# Side-chain substitutions in a nanobody against an anti-sigma factor antagonist

The target is the anti-sigma factor antagonist from Umezawaea: MEYPEFAVDERRQAGCAVVVVRGDVDSDTAPDVWVVARQALESKPVSLVVDCTGVTFFGSTGISLLLELSGVCREQGLPFRLVADTKTVLRPLEVMDLLREFVIVRDVAEAC

The starting nanobody, numbered sequentially along its chain: EVQLVESGGGLVQAGGSLRLSCVASGITIANHLMAWYRQPPGNERDWVATIVRDKTYYADSVKGRFTVSRDNAKNTLYLQMNSLEPEDTATYYCWDLNNNIWGQGTLVTVSS

In silico complex, binder last:
Amino acid sequence: MEYPEFAVDERRQAGCAVVVVRGDVDSDTAPDVWVVARQALESKPVSLVVDCTGVTFFGSTGISLLLELSGVCREQGLPFRLVADTKTVLRPLEVMDLLREFVIVRDVAEAC
Amino acid sequence: EVQLVESGGGLVQAGGSLRLSCVASGITIANHLMAWYRQPPGNERDWVATIVRDKTYYADSVKGRFTVSRDNAKNTLYLQMNSLEPEDTATYYCWDLNNNIWGQGTLVTVSS
């Protein structure tokens, strides 16, 4: 698949660890997102933010990934925020009645 | 048919050791993100340890005492638990993120 290619990386903004995800989140790619997020938590940020605005596919594996990251953050007493503004991510969460399980904002500035 | 089956739990005195196994069938777990969780009696399921590729991660409460590992030839995930404490009493579950499946759990009871 040439476009969009999957990528995940971490950025720091105002003490937050921001995990930026682009492309398809599925069983082959979700582990990469998890690893980046867990590595970001090692520096003890003030919050963890997952930016999904560049995500082009998001299914049940992506949902499970977000739930597990939220659980890890809860264990550590750390706020977890999701940046999502497309139906690609919001619709699957809505269908599963999970929108209320996450603090969802439209851009990274609102998450930090 | 896809299954994760945990075994190796039991009753052990504080300071003792146990090795848990999670045998996968119907899937190959060699490159998967695999994790151990535990659920103490009457409490929520807590993350314990994760292995992905050649990297391992541990909850602070078990770091230095527990070791997660994988034997790809046997399609089996392990949790070596040393220096067990009564607070480690729980049902231990293995989880495969890539397929979003859980095992049935194995009970570990640590007596004082």

All structures and binding outcomes here are computed predictions, not measurements from an assay.

## Step 1: Leu97Lys

Binder Leu97, in CDR3, rests against the target's Ala30 and Pro31. Is the Leu97Lys variant expected to keep, gain or lose binding?

It is likely to lose binding, so the starting design remains the current lead. The variant has no reliable placement on the target, possibly because a charged amine is costly to bury against these nonpolar residues.

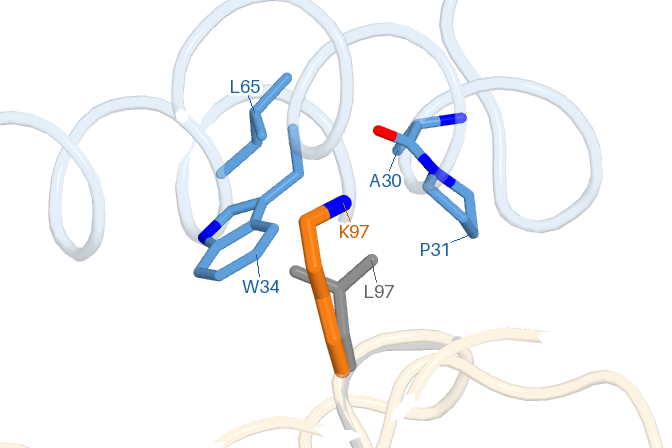
Leu97Lys laid onto the earlier pose, with the old side chain gray, the new one orange, and target Ala30, Pro31, Trp34 and Leu65 blue. Only one of the repeated predictions is pictured each time, with dashes for its possible hydrogen bonds; the text counts only contacts that most of the models share.

## Step 2: Ala30Lys and Trp95His

The binder's own Ala30, in CDR1, makes no lasting target contact, while its Trp95, in CDR3, lies against target Glu68. Would Ala30Lys with Trp95His be worth keeping?

Yes, predicted binding improves, and both are carried forward. His95 stays against Glu68 and adds a hydrogen bond to it, whereas Lys30 finds no regular partner. A polar ring plausibly suits the carboxylate, although neither substitution is tested alone.

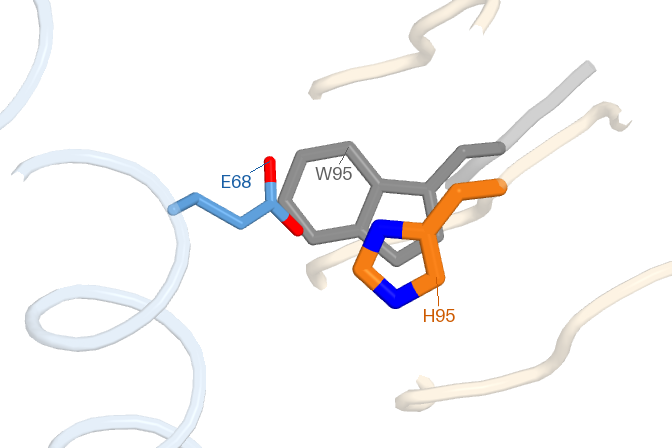
Trp95His beside target Glu68.

## Step 3: Asn100Glu

Binder Asn100, in CDR3, hydrogen-bonds to target Ser64. Might the Asn100Glu variant bind more poorly?

No, it is predicted to bind better and becomes the current lead. Glu100 lies against target Ser60 and Thr61 and hydrogen-bonds to both, including the Thr61 backbone. Elsewhere, the backbone of binder Arg45 gains a hydrogen bond to target Arg74, and binder Trp47 meets target Trp34 and Glu75. The benefit may come from the local bonds or from this broader seating.

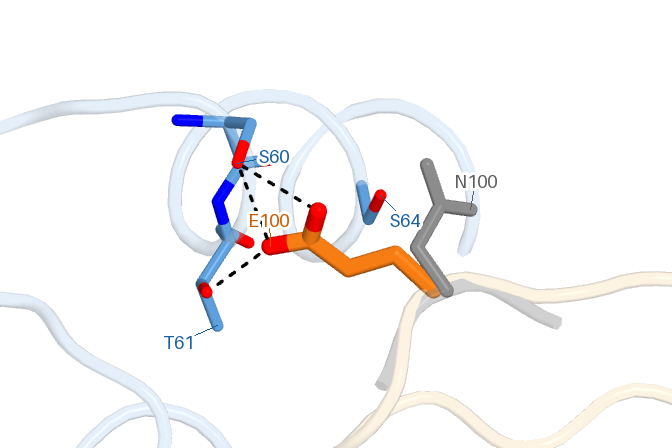
Asn100Glu with target Ser60, Thr61 and Ser64.

## Step 4: Arg53Asn and Glu100Thr

Binder Arg53, in CDR2, forms a salt bridge with target Asp32, and binder Glu100 bonds to target Ser60 and Thr61. With Arg53Asn and Glu100Thr, is modelled binding less or more avid than in the current lead?

Far less avid, and both are dropped. No dependable binding position emerges. Neutral asparagine cannot replace the salt bridge, which may explain the decline, but the shorter threonine could also contribute.

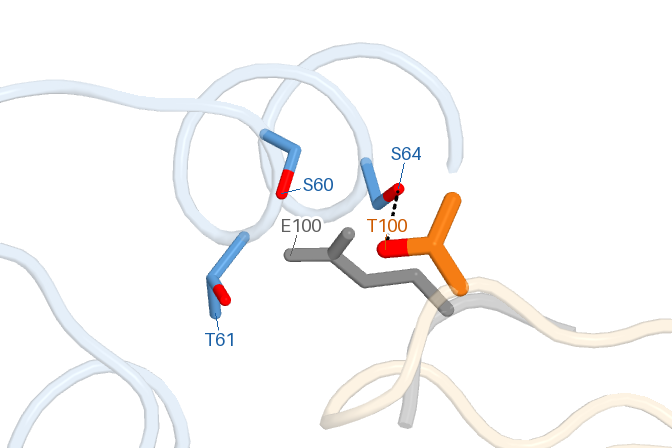
Glu100Thr with target Ser60, Thr61 and Ser64.

## Step 5: His95Tyr and Glu100Tyr

In the binder's CDR3, His95 hydrogen-bonds to target Glu68, and Glu100 to target Ser60 and Thr61. Does combining His95Tyr with Glu100Tyr sacrifice binding strength?

Yes, predicted strength falls sharply, and the current lead stands. The variant's position on the target is uncertain. Two bulky phenol rings may fit poorly against these polar sites, though their separate effects are unknown.

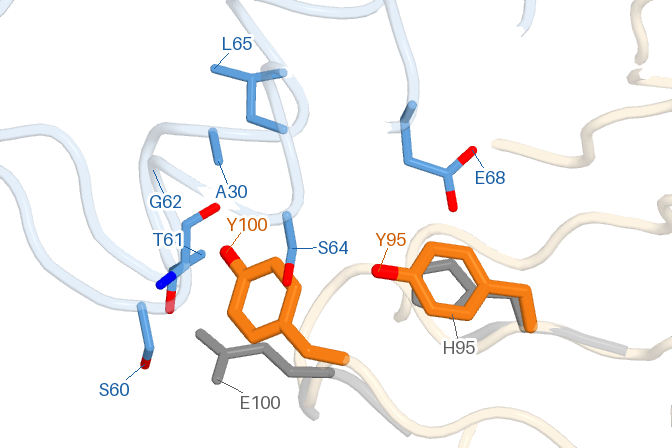
His95Tyr and Glu100Tyr laid onto the earlier pose, near target Ser60, Thr61, Ser64 and Glu68.

## Step 6: Leu33Phe and Arg53Pro

Binder Leu33, in CDR1, nestles against target Pro31 and Trp34, while binder Arg53 pairs with target Asp32. Should Leu33Phe with Arg53Pro keep, gain or lose binding?

A large loss is expected, so neither is kept. The modelled complex is too uncertain to show new contacts. Proline removes the positive charge and restricts the backbone, and phenylalanine may crowd the target helix; either could be responsible.

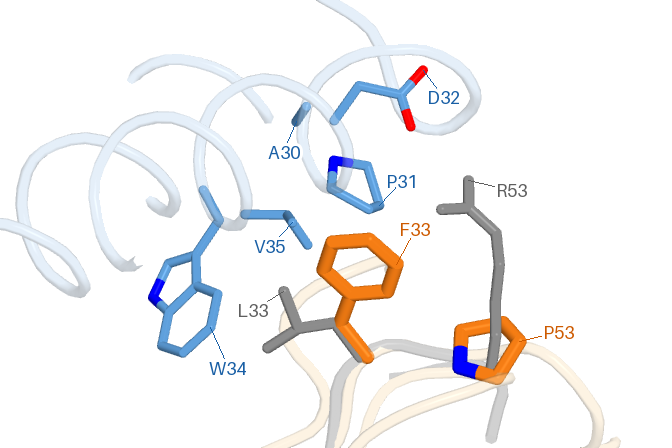
Leu33Phe and Arg53Pro laid onto the earlier pose, near target Pro31, Asp32 and Trp34.

## Step 7: Asn98Gln

Binder Asn98, in CDR3, hydrogen-bonds to the backbone of Ser27 in a target loop. If Asn98Gln were adopted, would it be worth keeping?

Yes, computed binding improves, and it joins the current lead. Gln98 preserves that bond and also settles against target Ser27 and Pro31. Its extra methylene probably lets the same amide chemistry cover more surface.

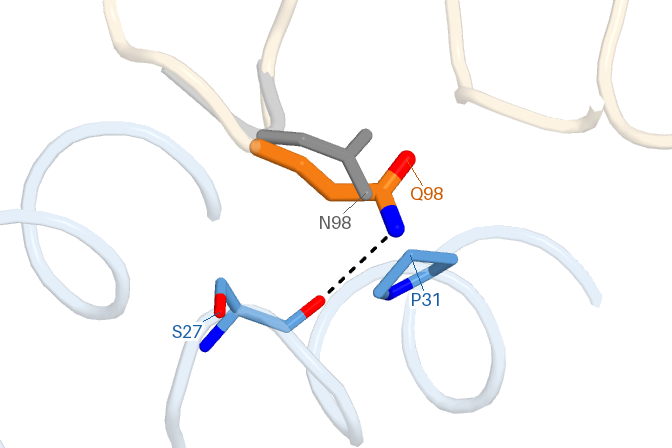
Asn98Gln with target Ser27 and Pro31.

## Step 8: Leu33Ile and Arg53Pro

Binder Leu33 still touches target Pro31 and Trp34, and binder Arg53 still bridges to target Asp32. Might Leu33Ile with Arg53Pro weaken binding?

Yes, much poorer binding is expected, and the pair is discarded. The variant cannot be placed with confidence. Proline has now fared badly alongside two different residues at position 33, which casts suspicion on it, but both variants also give up the leucine.

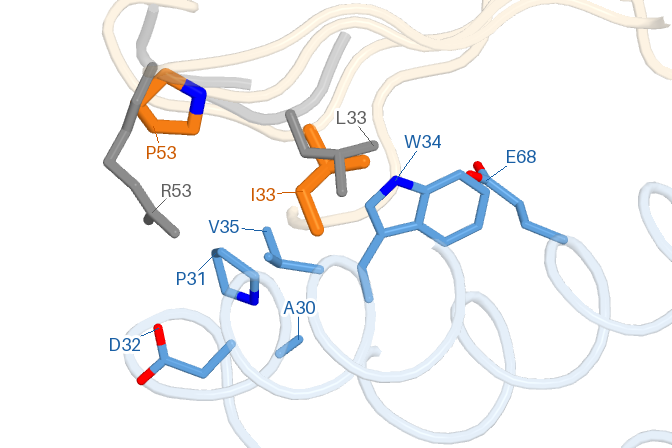
Leu33Ile and Arg53Pro near target Pro31, Asp32 and Trp34.

## Step 9: Leu97Val

In the current lead, binder Leu97 leans on target Ser64. Does the Leu97Val variant bind less or more avidly?

Much less avidly, according to the prediction, so leucine stays. No trustworthy arrangement of the complex appears. Valine is also nonpolar, but it is shorter and branches nearer the backbone, suggesting that reach and shape matter here.

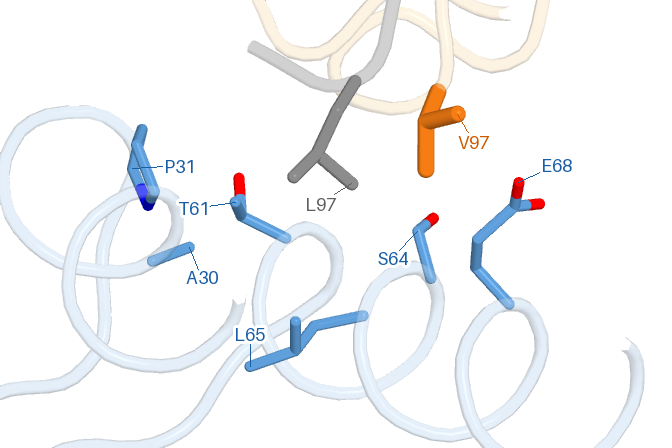
Leu97Val among target Ala30, Pro31, Ser64 and Leu65.

## Step 10: Tyr57Arg and Leu97Val

Binder Tyr57, in CDR2, lies against target Trp34 and Arg38, and binder Leu97 against target Ser64. Does Tyr57Arg with Leu97Val cost binding strength?

Yes, the predicted cost is heavy, and neither is adopted. The new contacts are unresolved. Leu97Val is already damaging alone, so this shows only that arginine at position 57 does not rescue it.

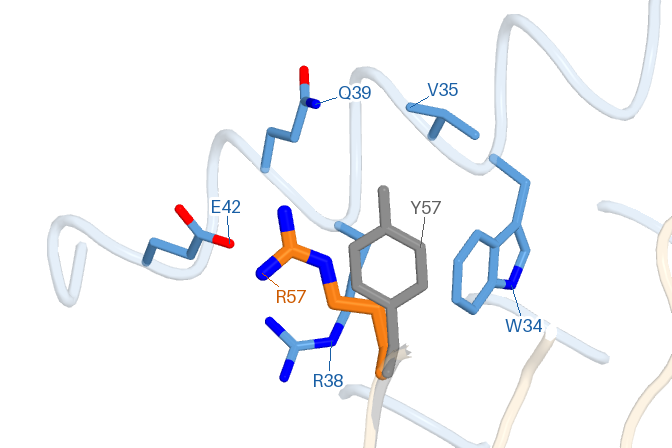
Tyr57Arg laid onto the earlier pose, near target Trp34, Val35 and Arg38.

## Step 11: Ala59Lys and His95Lys

Binder Ala59, in CDR2, touches target Glu75, and binder His95 hydrogen-bonds to target Glu68. Is Ala59Lys with His95Lys likely to keep, gain or lose binding?

It is predicted to lose a great deal, leaving the current lead unchanged. Although each lysine could in principle pair with a glutamate, no convincing complex forms. One or both sites may need a compact shape more than an opposite charge.

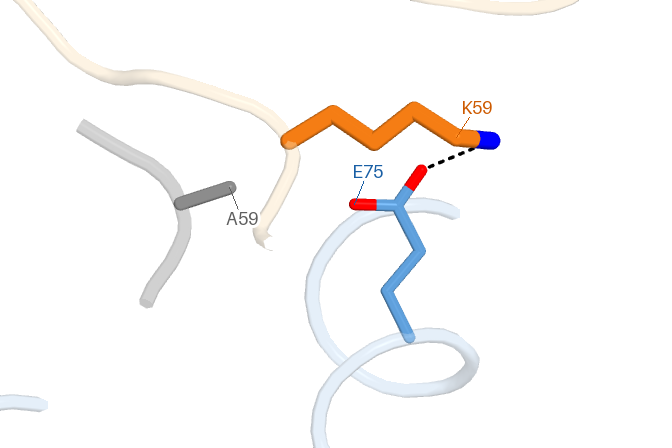
Ala59Lys beside target Glu75.

## Step 12: Tyr57Trp

Binder Tyr57 sits against Trp34 and Arg38 on a target helix. Would Tyr57Trp be worth adopting?

No, predicted binding declines steeply, and tyrosine is retained. Trp57 touches the same residues, but contacts disappear elsewhere: binder Leu33 leaves target Pro31, binder Trp47 leaves target Glu75, and binder Val52 leaves target Val35. The larger ring may lever the surrounding interface apart.

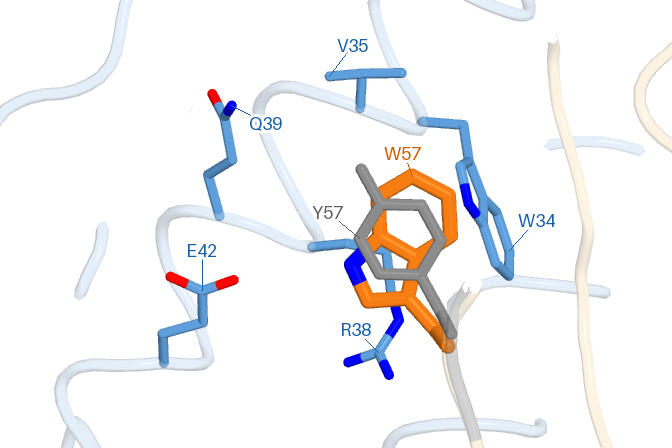
Tyr57Trp with target Trp34, Val35 and Arg38.

## Step 13: Tyr57Arg

Binder Tyr57 remains against target Trp34 and Arg38. Might Tyr57Arg on its own make binding poorer?

Yes, far poorer binding is expected, and the substitution is set aside. The binder finds no well-defined position. Arginine gives up the aromatic ring and brings a positive charge near target Arg38, so lost packing and repulsion are both plausible causes.

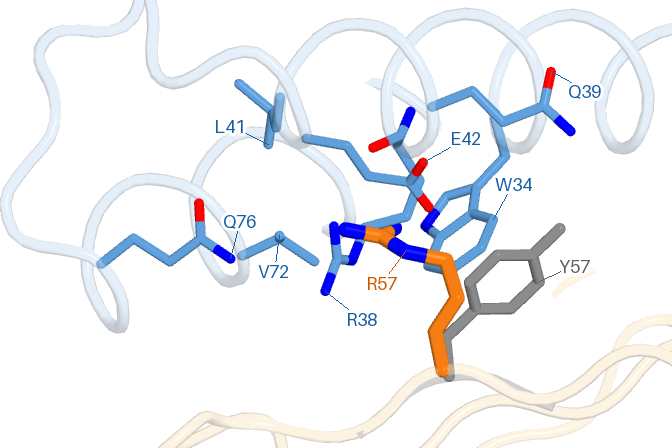
Tyr57Arg laid onto the earlier pose, near target Trp34, Arg38, Gln39 and Glu42.

## Step 14: Lys55Leu and Glu100Ala

Binder Lys55, in CDR2, only grazes target Gln39, while binder Glu100 hydrogen-bonds to target Ser60 and Thr61. With Lys55Leu and Glu100Ala, is binding less or more avid?

More avid in the prediction, and this variant becomes the current lead. Leu55 brushes target Val35, and Ala100 has only faint contact with target Ser60 and Ser64. However, binder Leu97 gains contact with target Pro31 and Leu65, and the backbone of binder Gln98 hydrogen-bonds to target Thr61.

The glutamate's bonds are thus dispensable in this setting. A small residue may let CDR3 settle closer, but the credit cannot be divided between the substitutions.

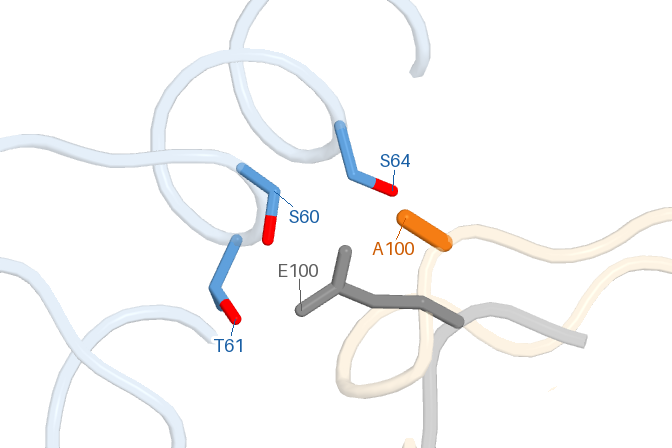
Glu100Ala with target Ser60, Thr61 and Ser64.

## Step 15: Leu33Trp and Arg53His

Binder Leu33 contacts target Pro31 and Trp34, and binder Arg53 holds its salt bridge to target Asp32. Does Leu33Trp with Arg53His sacrifice binding strength?

Yes, computed strength drops greatly, and both are rejected. How this variant would sit is unclear. Tryptophan may be too large for the leucine's site, and histidine, shorter and mostly neutral, is probably a weak replacement for arginine.

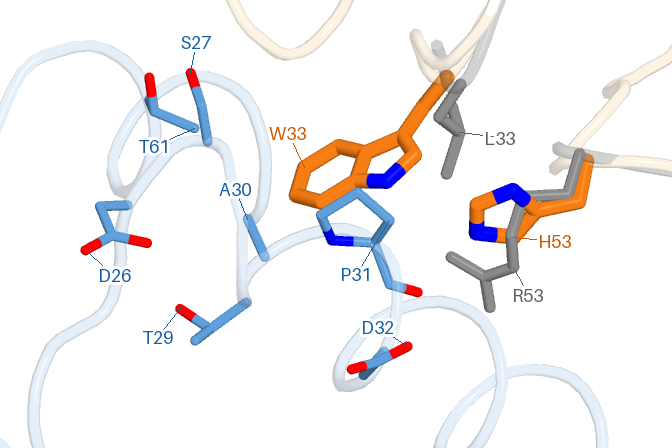
Leu33Trp and Arg53His laid onto the earlier pose, near target Ala30, Pro31 and Asp32.

## Step 16: Leu97Glu

Binder Leu97 now fits among target Ala30, Pro31, Ser64 and Leu65, and its backbone hydrogen-bonds to Ser64. Is Leu97Glu expected to keep, gain or lose binding?

A severe loss is predicted, so the current lead stays. No credible binding geometry results, probably because a carboxylate would have to shed its water in a largely nonpolar site.

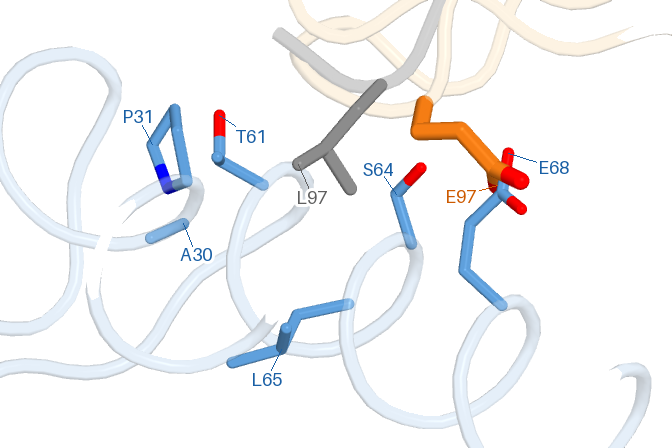
Leu97Glu laid onto the earlier pose, among target Ala30, Pro31, Ser64 and Leu65.

## Which design comes out best?

The design from step 14 does, with predicted binding far better than that of the starting nanobody. Relative to the start, it carries Ala30Lys, Lys55Leu, Trp95His, Asn98Gln and Asn100Ala.

Its sequence: EVQLVESGGGLVQAGGSLRLSCVASGITIKNHLMAWYRQPPGNERDWVATIVRDLTYYADSVKGRFTVSRDNAKNTLYLQMNSLEPEDTATYYCHDLQNAIWGQGTLVTVSS

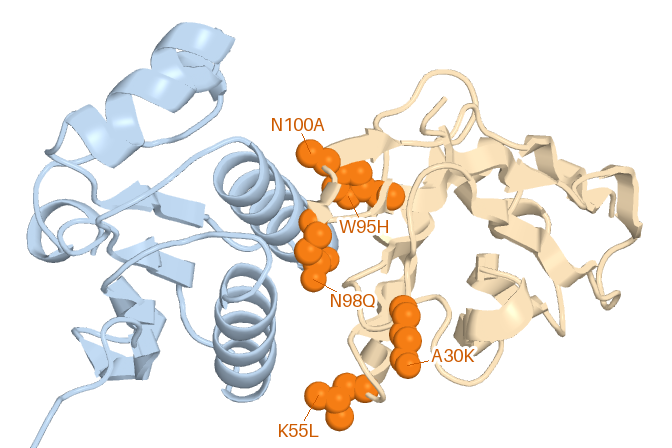
The whole final complex, with the target pale blue, the binder pale orange, and side chains that differ from the start as orange spheres.

## What does this target want from a binder?

The predictions favor closely fitted, mostly nonpolar side chains against the target's helices. The clearest cases are binder Leu97, among target Ala30, Pro31, Ser64 and Leu65, and binder Tyr57, against target Trp34 and Arg38. Binder Leu33, Trp47, Thr50 and Val52 extend this surface around target Trp34 and Val35, though none is varied alone.

Around that core, they favor glutamine at binder position 98, beside target Ser27 and Pro31. With support only from paired substitutions, they also favor binder His95 facing target Glu68, binder Arg53 facing target Asp32, and binder Ala100 together with Leu55. The unchanged framework adds polar links, including binder Tyr37 to target Glu68 and binder Asp46 to target Arg74.

The predictions argue against a charge or the shorter valine at binder position 97, and against tryptophan or arginine at 57. They also disfavor lysines at both 59 and 95, tyrosines at both 95 and 100, and every tested pair that removes Arg53. Overall, they favor side chains that fit their own site while leaving the neighboring contacts intact.